A phenylalanine on a helix near the start of the target chain was the most distinctive residue of this site, which also took in a strand and several loops. The target was a bacterial oxidoreductase of the short chain dehydrogenase/reductase family.

Target sequence: MVNIIFMFALMKAAKPHLEPGSAIVTTTSVQAFDPSPNLMDYAATKAAIHNFTISLARQLIDAGIRVNGVAPGPIWTALQLNGGQLPGELAAFGQESPMKRAGQPVELAPVYVFLASNQASYVTGQIYGVTGGKKIN

The starting minibinder, 83 residues long: SPSFIYITLNIFPGKGLEVSITMTIRKSPSKNLDEFIKSIKEMEEKQQKELAKEMKKKGIEVSAELTIRDNDGVLLKETFLQN

Nothing here was measured; every structure and outcome was computed. Each step changed the parent sequence, meaning the best binder design up to that point.

With F12Y and L51Y, the binder's predicted affinity rose. The start could not be placed reliably on the target, but now binder Y51, on the first helix, lay against target V2 and F6, while binder Y12 found no lasting partner. An aromatic ring plausibly suited that nonpolar patch, though neither change was tested alone. Both were carried forward.

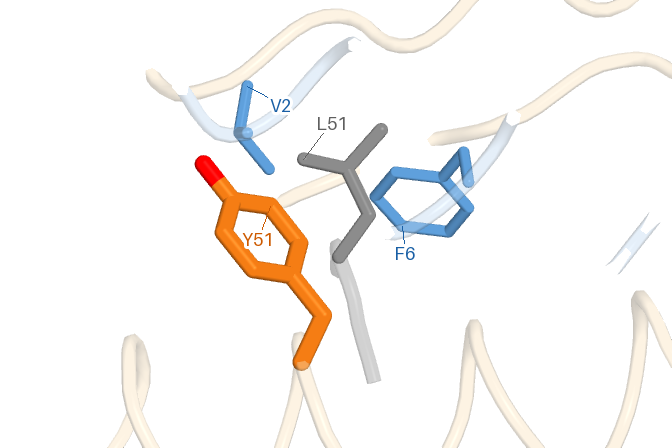
L51Y beside target V2 and F6, with the old side chain gray, the new one orange and target residues blue. Each close-up shows one of several predicted models, with close polar atoms joined by dashes; a bond that most other predictions lack is treated as absent in the text.

M23R left the design a far weaker binder in prediction, and was dropped. Methionine on the binder's second strand had nestled among target L10, M11 and I24; with arginine, no reliable complex emerged. Burying a charge among those hydrocarbon side chains was probably too costly.

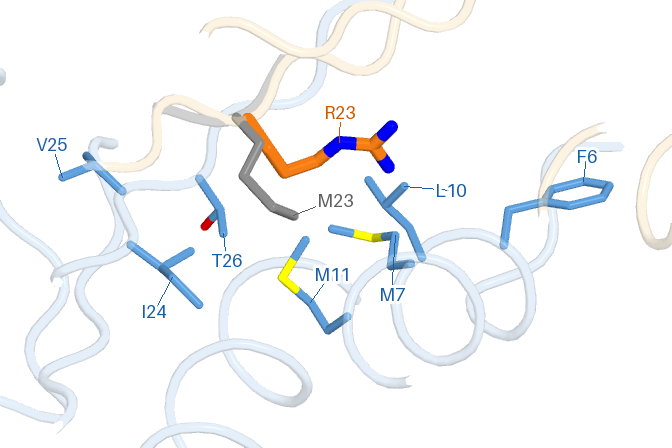
M23R with target M7, L10, M11 and I24.

E18V was flagged as a possible no-op for predicted affinity. Glutamate had only grazed target Q31, whereas valine made a backbone hydrogen bond with it and rested on target F33. Binder I21 lost contact with target F6, perhaps offsetting those gains. The parent sequence stood.

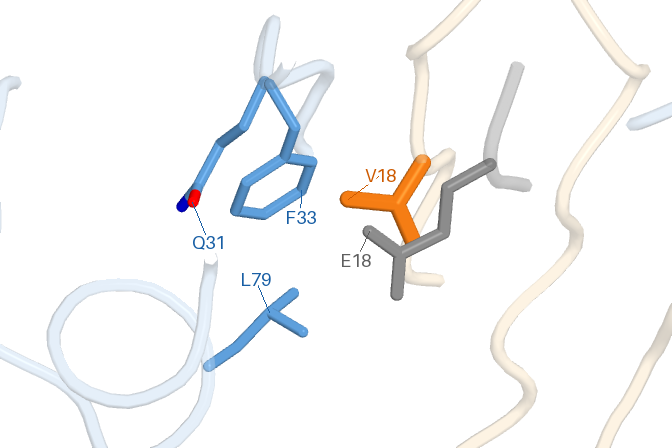
E18V with target Q31, F33 and L79.

When the binder carried E18R, its modelled affinity rose, and the change was kept. Arginine made the same contacts as valine, added a hydrogen bond to target Q31 and reached target L79. Its length and donor groups may have made the difference, although contacts also shifted elsewhere.

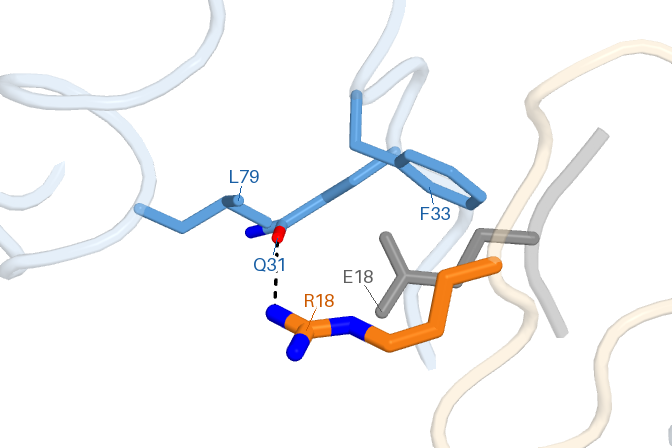
E18R with target Q31, F33 and L79.

K27Q with Q47R left a much weaker predicted binder, and neither was retained. Binder position 27 gave up its packing against target L18 and merely brushed H17 and S22. Binder position 47 held on to target I5 and F6 but lost A9. Either loss could have mattered.

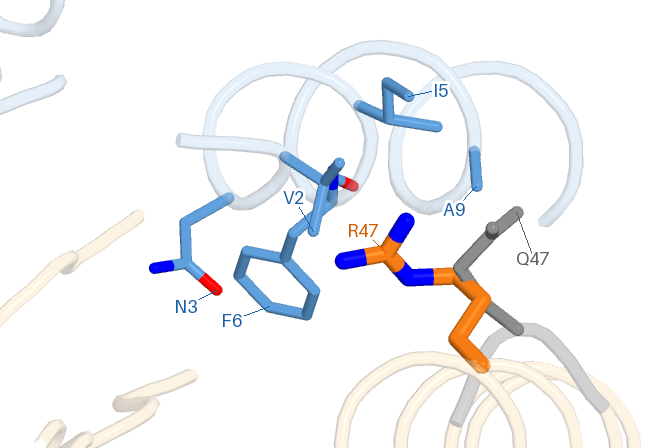
Q47R with target I5, F6 and A9.

The computed flag on R26M was a possible large affinity loss, so arginine stayed. Methionine preserved the backbone pairing with target A23 and the contact with A116, but lost the hydrogen bonds to target N118 and the G21 backbone. Arginine's polar tip seemed to supply what a nonpolar chain could not.

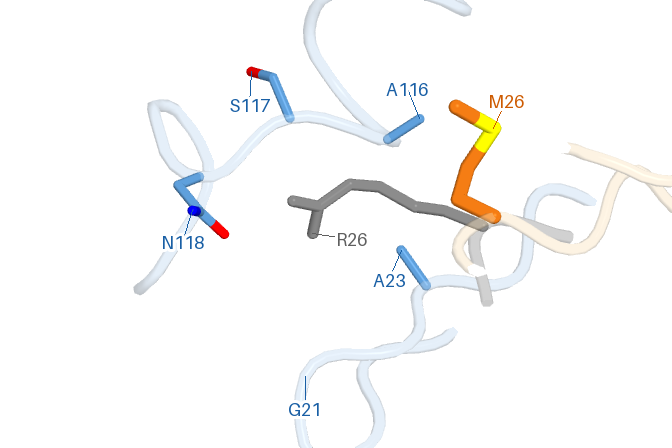
R26M with target G21, A23, A116 and N118.

With I40W, the binder's expected affinity held steady. Both side chains leaned on target L10, so the larger ring gained no new partner, while some packing by the binder's first strand disappeared. The parent sequence kept isoleucine.

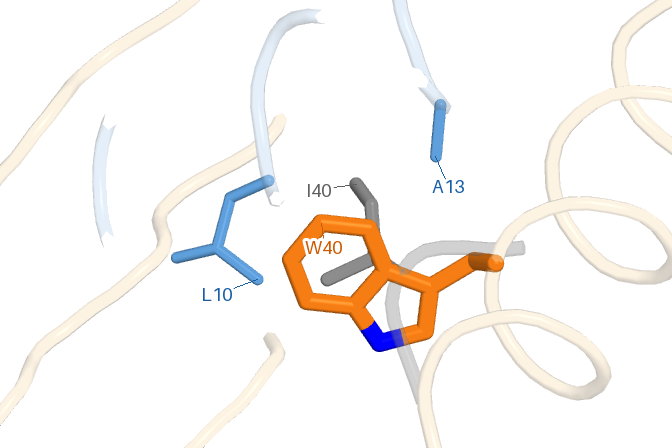
I40W with target L10 and A13.

Q48F made the design a stronger predicted binder and joined the parent sequence. Old and new residues both met target F6, so the gain probably lay in the quality of that contact: a phenyl ring offers another ring more nonpolar surface than an amide does.

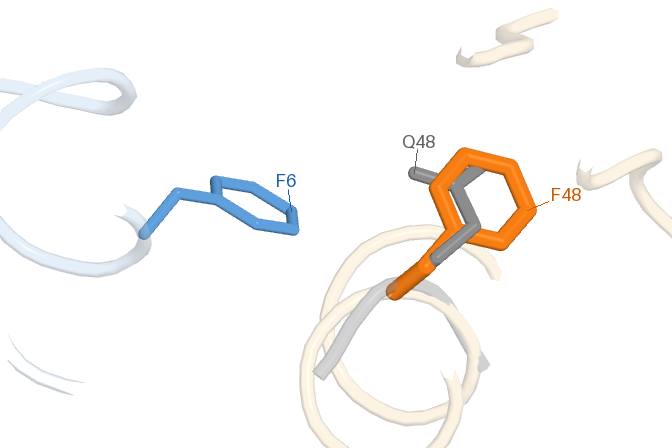
Q48F with target F6.

R18S with T24S drew a flag for a possible loss of modelled affinity, and both were discarded. Binder S18 lost the backbone hydrogen bond to target Q31, only skimming Q31 and F33. Binder S24 still paired with the backbone of target V25. The contacts pointed toward position 18, but serine also favors strands less than threonine does, and the effects were not separated.

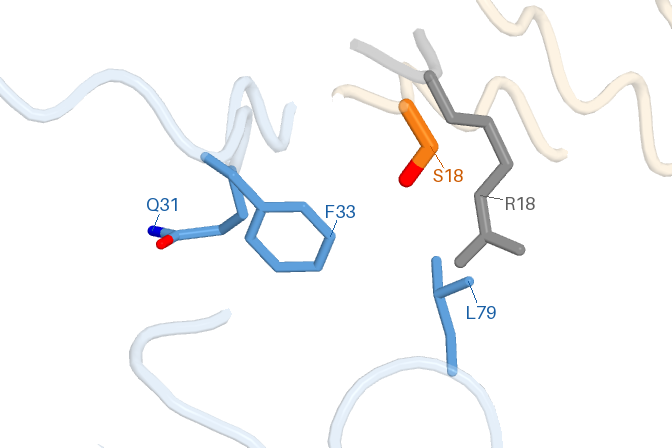
R18S with target Q31, F33 and L79.

When the binder carried S28N, predicted affinity stayed about level. This loop position remained hydrogen bonded to target E19, now through a backbone group. One small polar residue apparently stood in for another, and serine was retained.

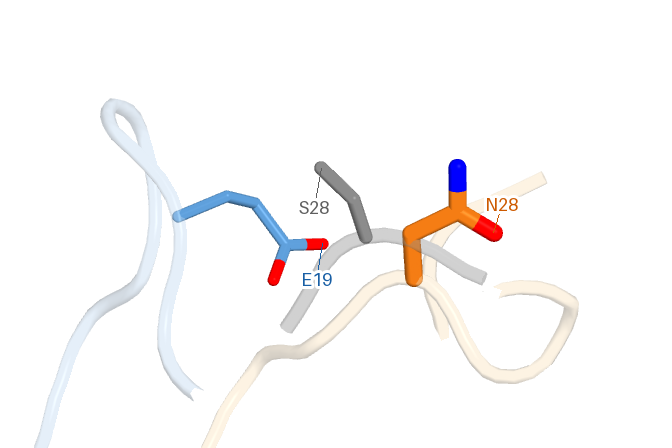
S28N with target E19.

I11V left an about equally good binder by prediction, and was not adopted. Valine touched target V2 and F6 just as isoleucine had, suggesting that the shorter branched chain was enough to cover that patch.

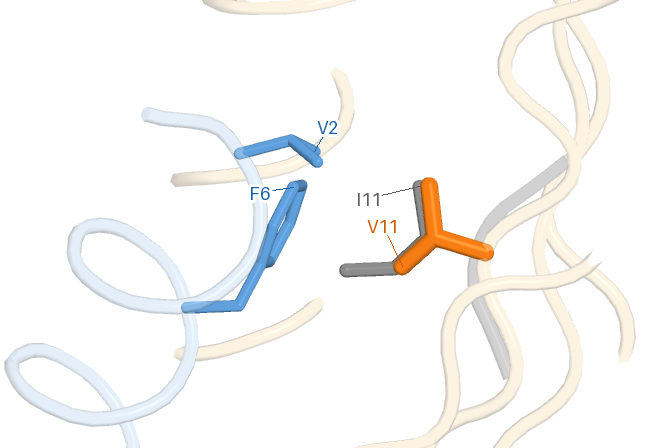
I11V with target V2 and F6.

The flag on I21Q was for little or no effect on computed affinity. Glutamine stayed against target N3 and M7 but lost F6. Elsewhere, contacts with target Q31 through F33 fell away while new ones formed at H17 and E19, possibly an even trade. The parent sequence was unchanged.

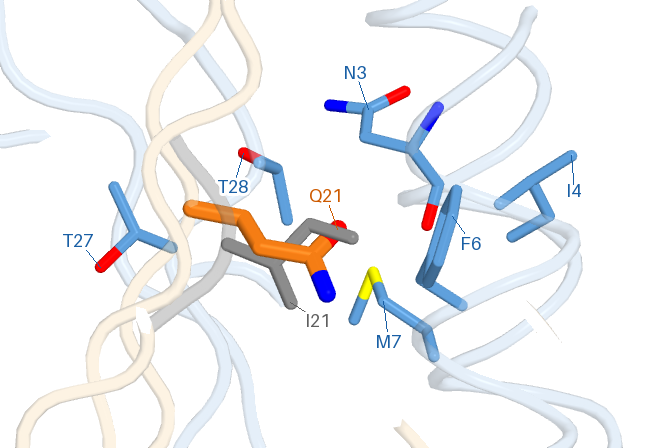
I21Q with target N3, F6 and M7.

With I21V, expected affinity held steady. Valine also kept target N3 and M7 while letting go of F6, so that particular contact appeared dispensable whether the replacement was polar or nonpolar. Isoleucine remained.

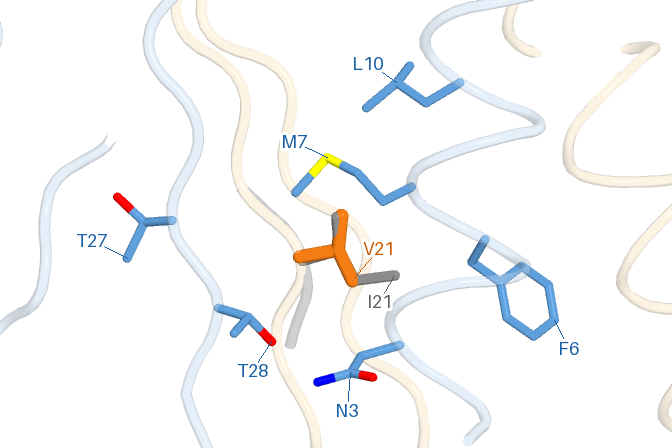
I21V with target N3, F6 and M7.

F36W with I40F left a far weaker modelled binder, and the pair was rejected. Binder position 36 kept target H17 but lost A14, while binder F40 spread from target L10 onto A13 and A14. Binder S39 lost its hydrogen bond to the target A13 backbone. Two enlarged neighbors may have crowded the helix; tryptophan alone had been tolerated at position 40, but neither of these changes was isolated.

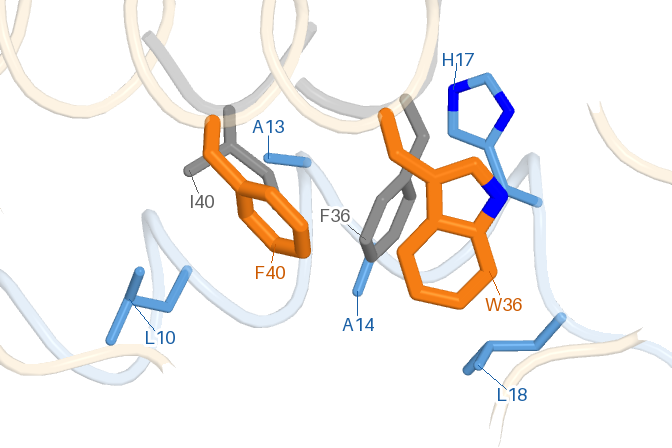
F36W and I40F with target L10, A13, A14 and H17.

P29T was flagged for a possible gain in predicted affinity, and was carried forward. Proline had made no consistent contact, whereas threonine both lay against target E19 and hydrogen bonded to it. Binder T22, I25 and K27 also gained contacts with target T27, L18 and H17, respectively, although others were lost. A hydrogen bond donor and a less constrained backbone probably helped the loop settle.

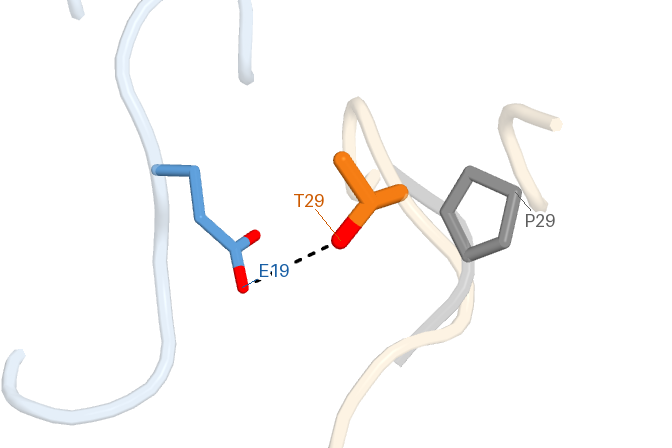
P29T with target E19.

When the binder carried I7F and I25Q, its computed affinity fell sharply. Binder position 7 lost its hold on target L10, and position 25 scarcely reached target L18. The whole binder shifted, and its R26 lost the backbone pairing with target A23. Added bulk, added polarity or both could have been responsible, and neither change was kept.

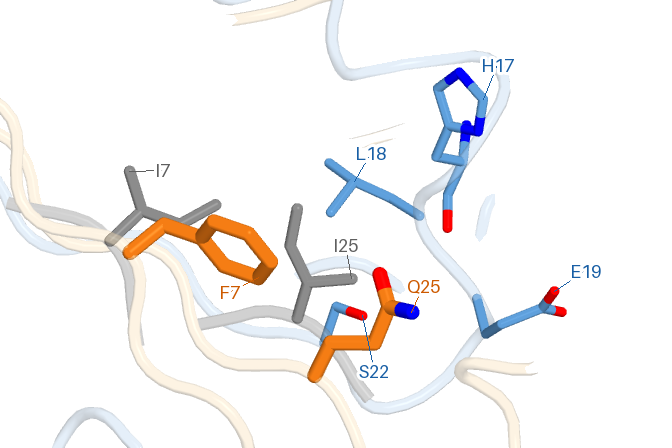
I25Q and I7F, with the old binder laid onto the new pose, beside target H17, L18, E19 and S22.

R26E left a weaker predicted binder and was set aside. Glutamate lost the hydrogen bonds to target G21, A23 and N118, and only grazed A23 and A116. Like methionine, it lacked arginine's side-chain donors, a likely reason for both declines. The contacts did not explain why methionine had fared worse.

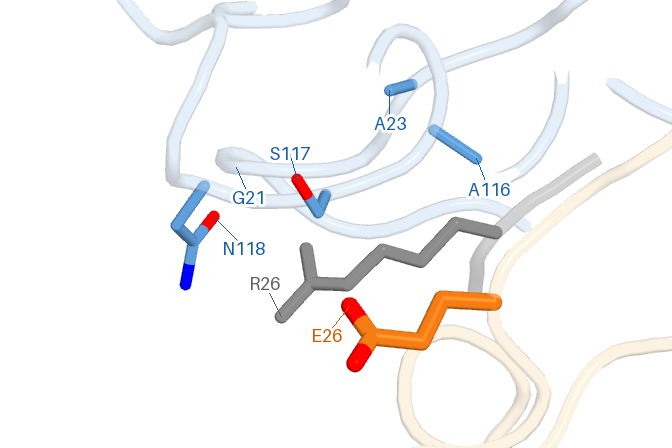
R26E with target G21, A23, A116 and N118.

The best design overall carried F12Y, E18R, P29T, Q48F and L51Y. It had a confidently modelled interface and was predicted to bind far better than the start.

Its sequence: SPSFIYITLNIYPGKGLRVSITMTIRKSTSKNLDEFIKSIKEMEEKQFKEYAKEMKKKGIEVSAELTIRDNDGVLLKETFLQN

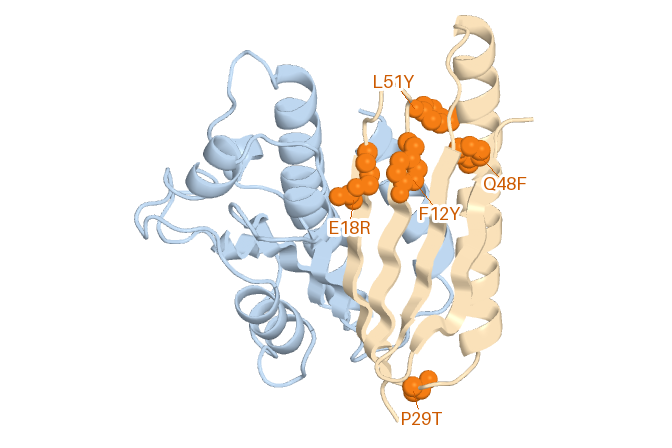
The whole final complex, with the target pale blue, the binder pale orange and side chains that differ from the start as orange spheres.

The predictions favored a binder whose second strand paired, through the backbones of T24 and R26, with target V25 and A23. Along that strand they favored nonpolar methionine at 23, among target M7, L10, M11 and I24, and arginine at 26, donating hydrogen bonds to target G21 and N118. In the following loop, small polar residues suited binder positions 28 and 29, with threonine at 29 engaging target E19. Arginine did best of the residues tried at binder position 18, though only its contact with target L79 persisted in the final model.

Around target F6, the favored arrangement was aromatic: binder F48, together with Y51, which was only tested alongside Y12. Binder positions 11, 21 and 40 tolerated the single replacements tried. The things to avoid were a charge at 23 and the loss of arginine at 26, along with the paired changes that enlarged 36 and 40, altered 7 and 25 or 27 and 47, or put serine at 18 and 24.